# Mutating a nanobody against a clostridial Se/S carrier-like protein

The target is a putative Se/S carrier protein-like domain-containing protein from Clostridia, possibly just one domain of it.

Target sequence: MTILAVFRSRAQCMDYAGRLYKYGVAAQTVSAPKEAHIGCGLCVRFDSAAFVRAQAVLRLGRYSAFKGFYKMEYRNGRPVVAPYSAVYGG

Starting nanobody, numbered sequentially along the chain: QVQLVESGGGVVQPGRSLRLSCAASGSISRIFGMGWYRQAPGKQRELVASIFIRYGYTNYADSVKGRFTISRDNSKNTMYLQMNSLKPEDTAVYYCYAASLDDDDDNSLGADEYWGQGTQVTVSS

Every structure and binding effect here is computed, not measured.

## 1. G110F

Is G110F predicted to weaken binding?

Result: Yes, it is. In the starting design, our first parent sequence, the backbone of CDR3 Gly110 hydrogen-bonds to target Arg53. The candidate has no reliable pose, so its contacts cannot tell us why it suffers.

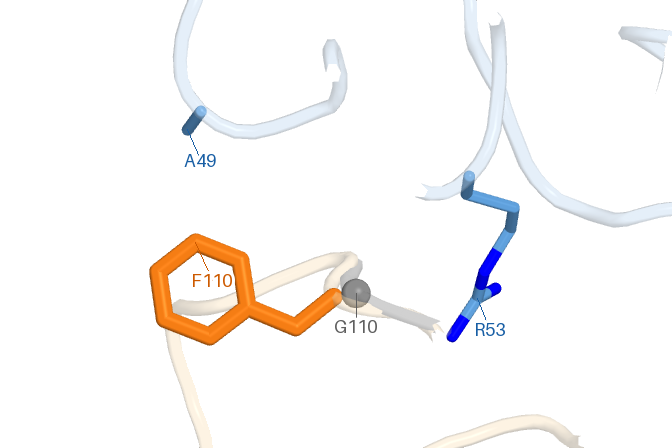
G110F near target Ala49 and Arg53, with the old side chain gray, the new one orange and target residues blue. These views use one predicted model apiece and draw its polar contacts as dashes; a bond that most other predictions lack is treated as absent in the text.

## 2. F32W+S50N+Y57F

Should F32W+S50N+Y57F make the nanobody stick better?

Result: No, predicted binding is far worse. In the parent sequence, CDR1 Phe32 rests against target Tyr23, Val57 and Leu60. In CDR2, Ser50 hydrogen-bonds to the backbone of target Leu60, and Tyr57 to target Lys22. Without a dependable pose, we cannot single out one mutation.

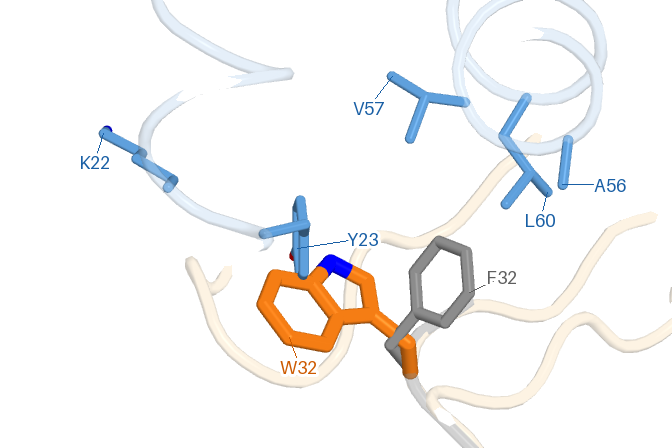
F32W overlaid on the parent pose, near target Tyr23, Val57 and Leu60.

## 3. G33Y+L109A

Is G33Y+L109A modelled as a stronger binder or a weaker one?

Result: A much weaker one. CDR1 Gly33 grazes target Leu60, while CDR3 Leu109 lies against target Ala49 and Ala50. The new pose is uncertain, but crowding at the first site or lost nonpolar contact at the second could be responsible.

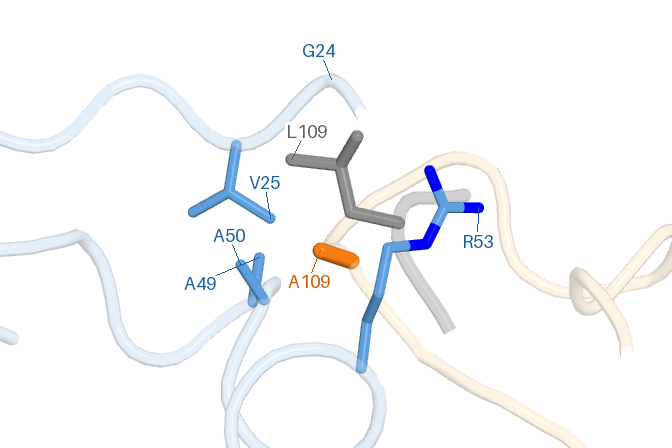
L109A overlaid on the parent pose, near target Ala49, Ala50 and Arg53.

## 4. G33N+G35N+Y57N

Do we expect G33N+G35N+Y57N to weaken binding?

Result: Yes, greatly, and no clear pose emerges. Both CDR1 glycines skim target Leu60, a poor partner for polar amides. Asparagine may also be too short to keep the bond from binder Tyr57 to target Lys22.

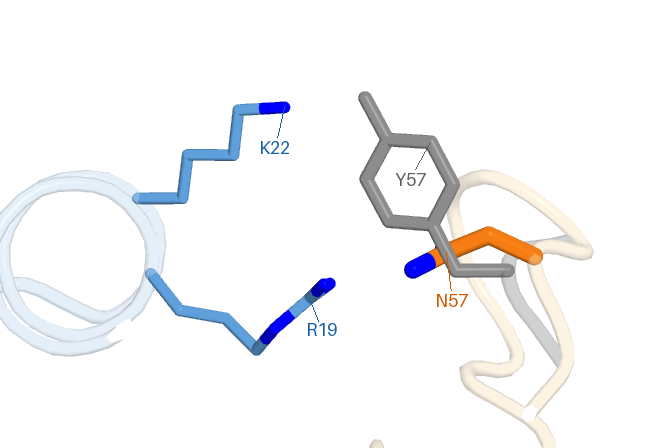
Y57N overlaid on the parent pose, near target Arg19 and Lys22.

## 5. G33M

Does G33M improve the predicted grip on the target?

Result: No, it makes it far worse, with no trustworthy pose. Nonpolar methionine ought to suit neighboring target Leu60. Yet tyrosine, asparagine and methionine at binder position 33 all appear in much poorer candidates, suggesting little room beyond glycine.

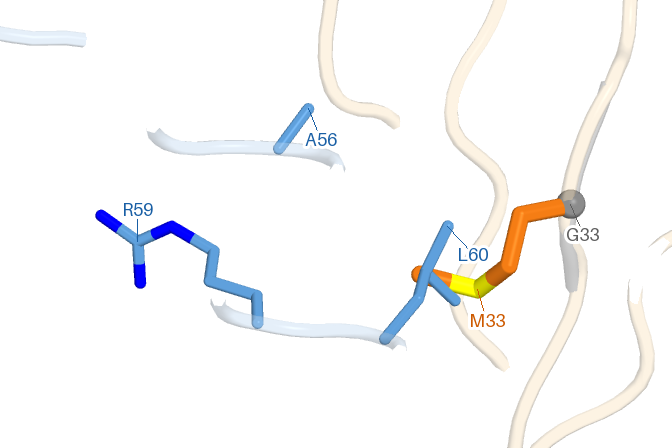
G33M overlaid on the parent pose, near target Ala56, Arg59 and Leu60.

## 6. F32V+Y55Q+N59S

Which describes F32V+Y55Q+N59S in the model, stronger or weaker?

Result: Far weaker. Besides shrinking binder Phe32, this removes the CDR2 Tyr55 ring from target Lys22 and Tyr23. It also shortens CDR2 Asn59, which hydrogen-bonds to the backbone of target Leu60. Any of these losses could matter, and the pose is unresolved.

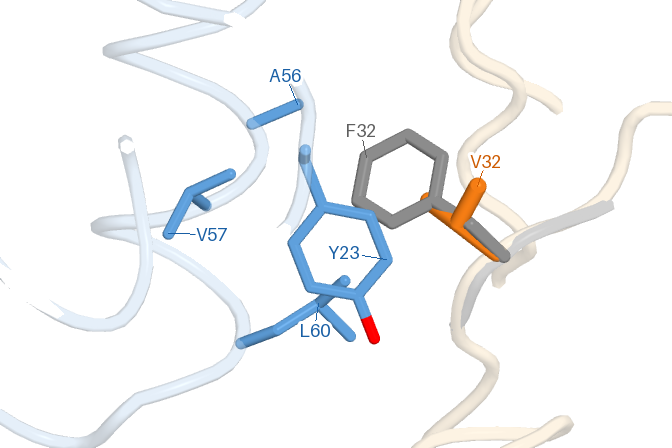
F32V overlaid on the parent pose, near target Tyr23, Val57 and Leu60.

## 7. F32Y

Is F32Y computed to weaken binding?

Result: Yes, it is. The only addition is a hydroxyl on the ring facing target Tyr23, Val57 and Leu60. Burying a polar group there may be costly, though we have no firm pose to check.

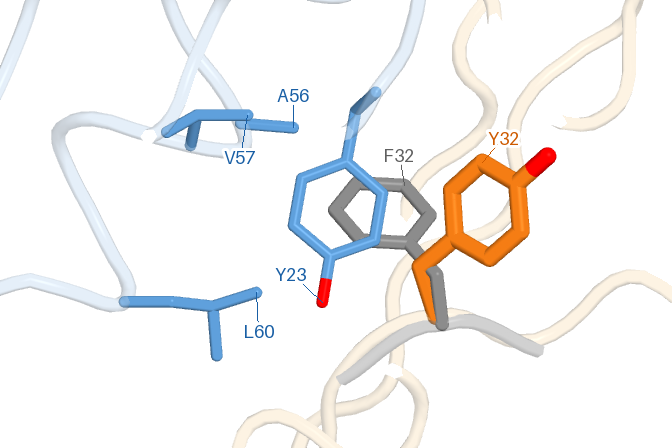
F32Y overlaid on the parent pose, near target Tyr23, Val57 and Leu60.

## 8. Y97V+L101R+A111F

Would you expect Y97V+L101R+A111F to hold the target better?

Result: No, predicted binding is much worse, and the pose is unsettled. In the parent's CDR3, Tyr97 leans on target Arg59 and Leu60, Leu101 on target Arg53, and Ala111 on target Val52 and Arg53. Lost packing, repulsion between arginines and crowding are all plausible causes.

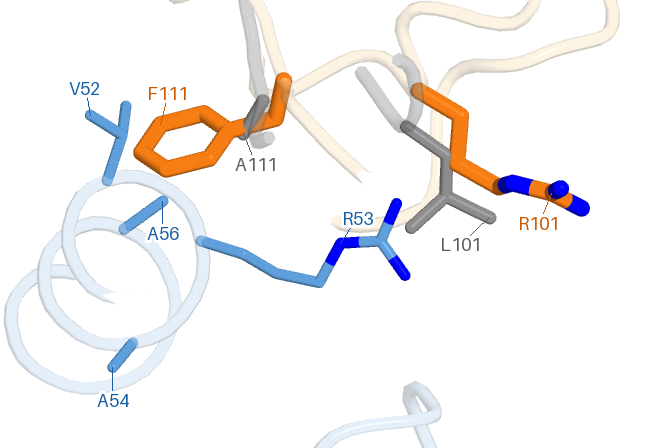
A111F and L101R overlaid on the parent pose, near target Val52, Arg53 and Ala56.

## 9. Y57R

Is Y57R a stronger or a weaker predicted binder than the parent sequence?

Result: A stronger one. Binder Tyr57 hydrogen-bonds to target Lys22, whereas the long, positive arginine forms a salt bridge with target Asp15. That pairing apparently outweighs the like charge of nearby target Arg19. This candidate becomes the parent sequence.

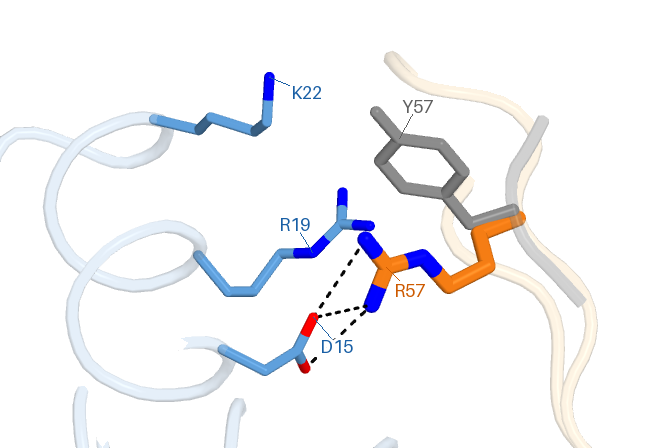
Y57R with target Asp15, Arg19 and Lys22.

## 10. Y55N

Does Y55N weaken binding in the model?

Result: Yes, severely. Binder Tyr55 lies against target Lys22 and Tyr23. A small, neutral amide probably gives up that packing with nothing in return, although the candidate cannot be placed reliably.

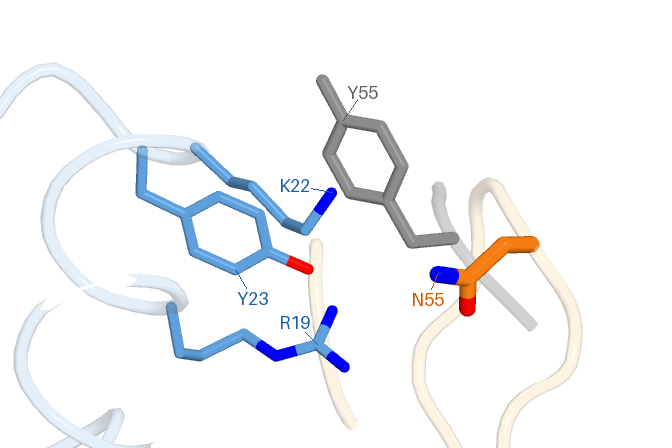
Y55N overlaid on the parent pose, near target Arg19, Lys22 and Tyr23.

## 11. R54M+Y55D+N107G

Should R54M+Y55D+N107G help the nanobody stick?

Result: Yes, predicted binding improves. Binder Asp55 trades the ring's packing for salt bridges with target Arg19 and Lys22. Aspartate is about the size of asparagine, so charge is a likely difference from the previous candidate. CDR2 Arg54 only brushes target Tyr23, while methionine settles against target Lys22 and removes a positive charge from this basic patch. CDR3 Gly107 grazes target Ala49, where asparagine has no steady contact.

Elsewhere, binder Asp103 pairs with target Arg53 and binder Leu101 meets target Tyr23, though binder Arg30 nears the like charge of target Arg53. Binder Tyr37 and Tyr97 lose contacts with target Arg59, and binder Asp62 loses its salt bridge to target Arg62. We cannot divide the credit, and all three mutations enter the parent sequence.

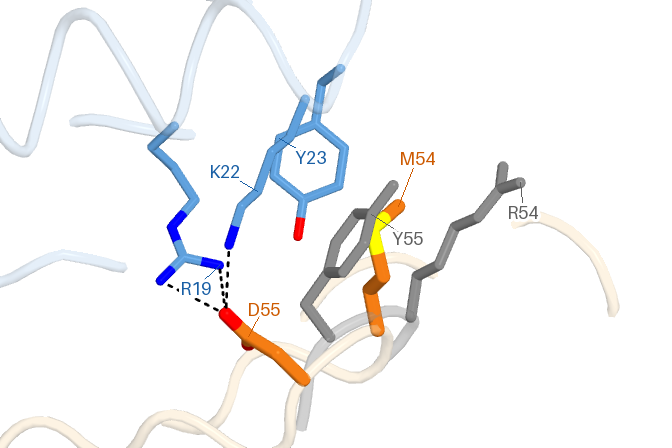
Y55D and R54M with target Arg19, Lys22 and Tyr23.

## 12. F32Y+A111V+E113Q

Does F32Y+A111V+E113Q compute as stronger or weaker?

Result: Much weaker. Binder Tyr32 keeps the ring's packing and adds a backbone hydrogen bond with target Tyr23. Binder Val111 gains contact with target Arg53 and Ala56. However, neutral Gln113 in CDR3 loses glutamate's salt bridge to target Arg59. That loss may combine with the cost F32Y shows alone, so extra contacts need not mean a better design.

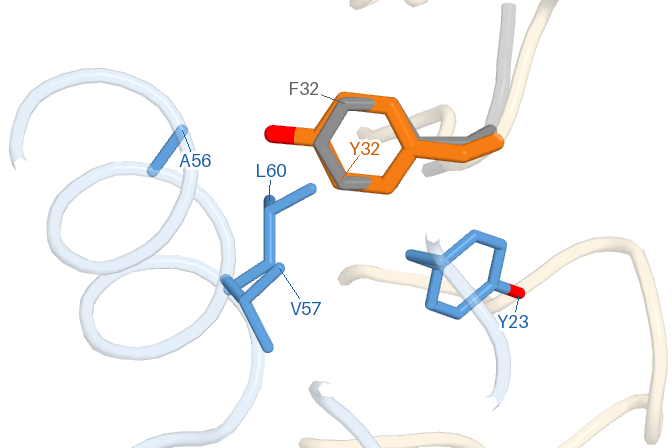
F32Y with target Tyr23, Ala56, Val57 and Leu60.

## 13. A99T+G110P

Is A99T+G110P expected to weaken binding?

Result: Yes, sharply, and the nanobody docks differently. CDR3 Ala99 grazes target Leu60, whereas threonine hydrogen-bonds to target Arg53. Binder Pro110 loses glycine's backbone bond to target Arg53 and merely brushes target Lys22. Proline's rigid backbone may reshape the loop, but its effect is not isolated.

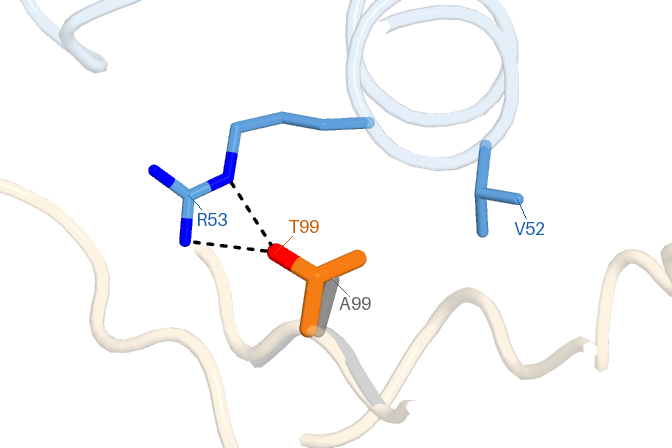
A99T near target Val52 and Arg53, with the parent overlaid on the new pose.

## 14. A99L+G110F

Does A99L+G110F improve predicted binding?

Result: Yes, it does. Binder Leu99 reaches target Ala56 and Leu60, plausibly filling nonpolar space that alanine leaves open. Binder Phe110 gives up the backbone bond to target Arg53 and rests on target Tyr88. Binder Phe32 and Leu101 gain contact with target Ala56, and binder Leu109 with target Val52. The contacts that binder Arg30, Leu101 and Asp103 acquired with candidate 11 disappear.

Recall that G110F alone hurts the starting design. Either Leu99 or the intervening mutations may make room for it, or Leu99 may simply outweigh its cost. Both mutations join the parent sequence.

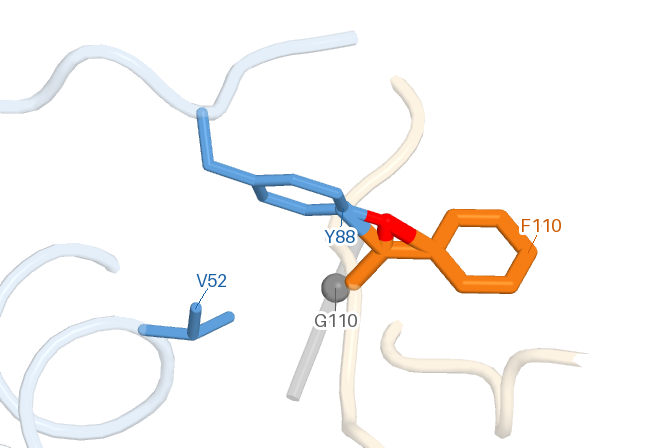
G110F near target Val52 and Tyr88, with the parent overlaid on the new pose.

## 15. L99G+F110T

Is L99G+F110T predicted to be the stronger binder or the weaker?

Result: The weaker, by far. Both nonpolar side chains go, and the pose changes. Binder Gly99 leaves target Ala56 and Leu60 for a backbone bond with target Tyr23. Binder Thr110 leaves target Tyr88 and only skims target Arg59 and Arg62. The lost packing probably helps anchor CDR3.

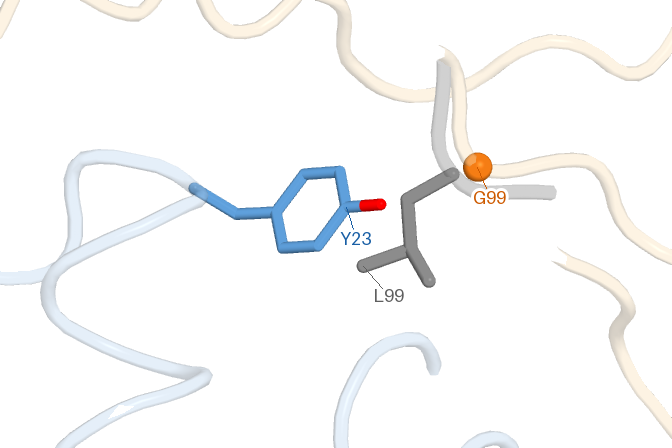
L99G near target Tyr23, with the parent overlaid on the new pose.

## 16. N59L

Does N59L weaken modelled binding?

Result: Yes, greatly. Binder Asn59 hydrogen-bonds to the backbone of target Leu60 and touches target Gly61 and Arg62. Leucine is similar in size but keeps only the contact with target Gly61. The exposed backbone here seems to need a well-placed polar partner.

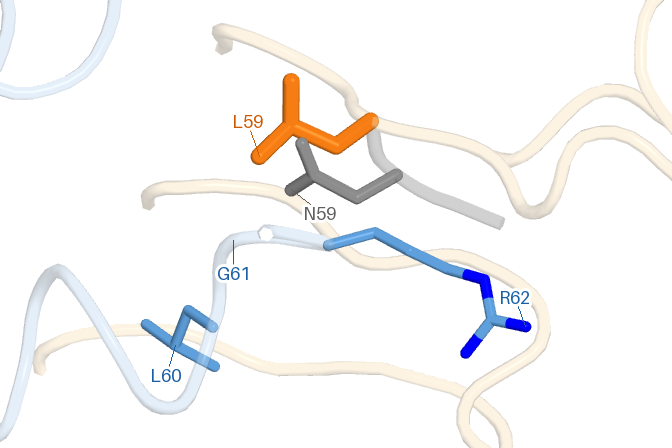
N59L with target Leu60, Gly61 and Arg62.

## 17. M54P+L109A

Should M54P+L109A stick better than the parent sequence?

Result: No, predicted binding is far worse. Binder Met54 lies on target Lys22 and Tyr23, but proline makes no lasting contact. As the pose shifts, binder position 109 moves from target Val52 and Arg53 to target Tyr23. Binder Asp55 also loses its bridge to target Lys22, and binder Asn59 its bond to target Leu60. Either mutation could start this slippage.

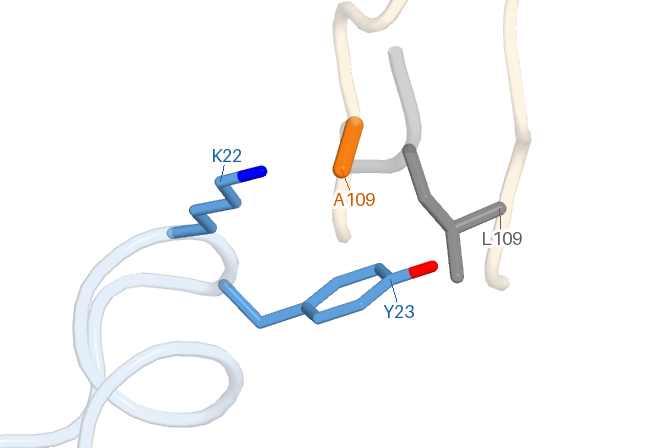
L109A near target Lys22 and Tyr23, with the parent overlaid on the new pose.

## 18. S50I+F52G+F110Y

Which fits the prediction for S50I+F52G+F110Y, stronger or weaker?

Result: Far weaker, in a different pose. CDR2 Phe52 spans target Arg19, Tyr23, Val57, Leu60 and Gly61, while glycine only grazes target Leu60. Binder Ile50 touches target Ala56, Arg59 and Leu60 but lacks serine's hydrogen bond. Binder Tyr110 finds no steady partner. Losing the central ring is a likely cause, though untested alone.

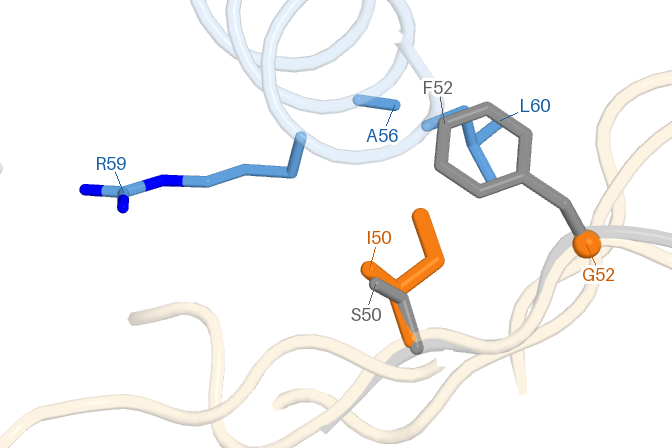
F52G and S50I near target Ala56, Arg59 and Leu60, with the parent overlaid on the new pose.

## What does this target want from a binder?

The best design is candidate 14, carrying R54M+Y55D+Y57R+A99L+N107G+G110F. It is predicted to bind far better than the start, and its interface is modelled with confidence.

Final sequence: QVQLVESGGGVVQPGRSLRLSCAASGSISRIFGMGWYRQAPGKQRELVASIFIMDGRTNYADSVKGRFTISRDNSKNTMYLQMNSLKPEDTAVYYCYALSLDDDDDGSLFADEYWGQGTQVTVSS

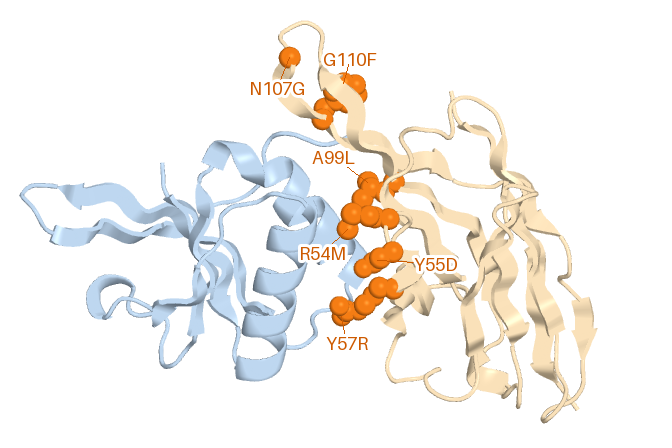
The final complex, with the target pale blue, the binder pale orange and side chains that differ from the start as orange spheres.

The predictions favor nonpolar cover for the target's helical patch of Tyr23, Ala56, Val57 and Leu60, supplied by binder Phe32, Phe52 and Leu99 alongside Tyr97. Binder Met54, Leu101, Leu109 and Phe110 extend that packing to target Lys22, Arg53, Val52 and Tyr88, although the benefit of Phe110 is uncertain on its own.

Around this patch, they favor matched polar partners. Binder Ser50 and Asn59 hydrogen-bond to the backbone of target Leu60. Binder Arg57 pairs with target Asp15, binder Asp55 with target Arg19 and Lys22, and binder Glu113 with target Arg59.

On the binder, they argue against enlarging Gly33, adding a hydroxyl to Phe32, putting leucine at 59 or placing a small neutral residue at 55. Less firmly, since these mutations come in groups, they disfavor prolines at 54 and 110, neutralizing Glu113, and trimming the large nonpolar side chains.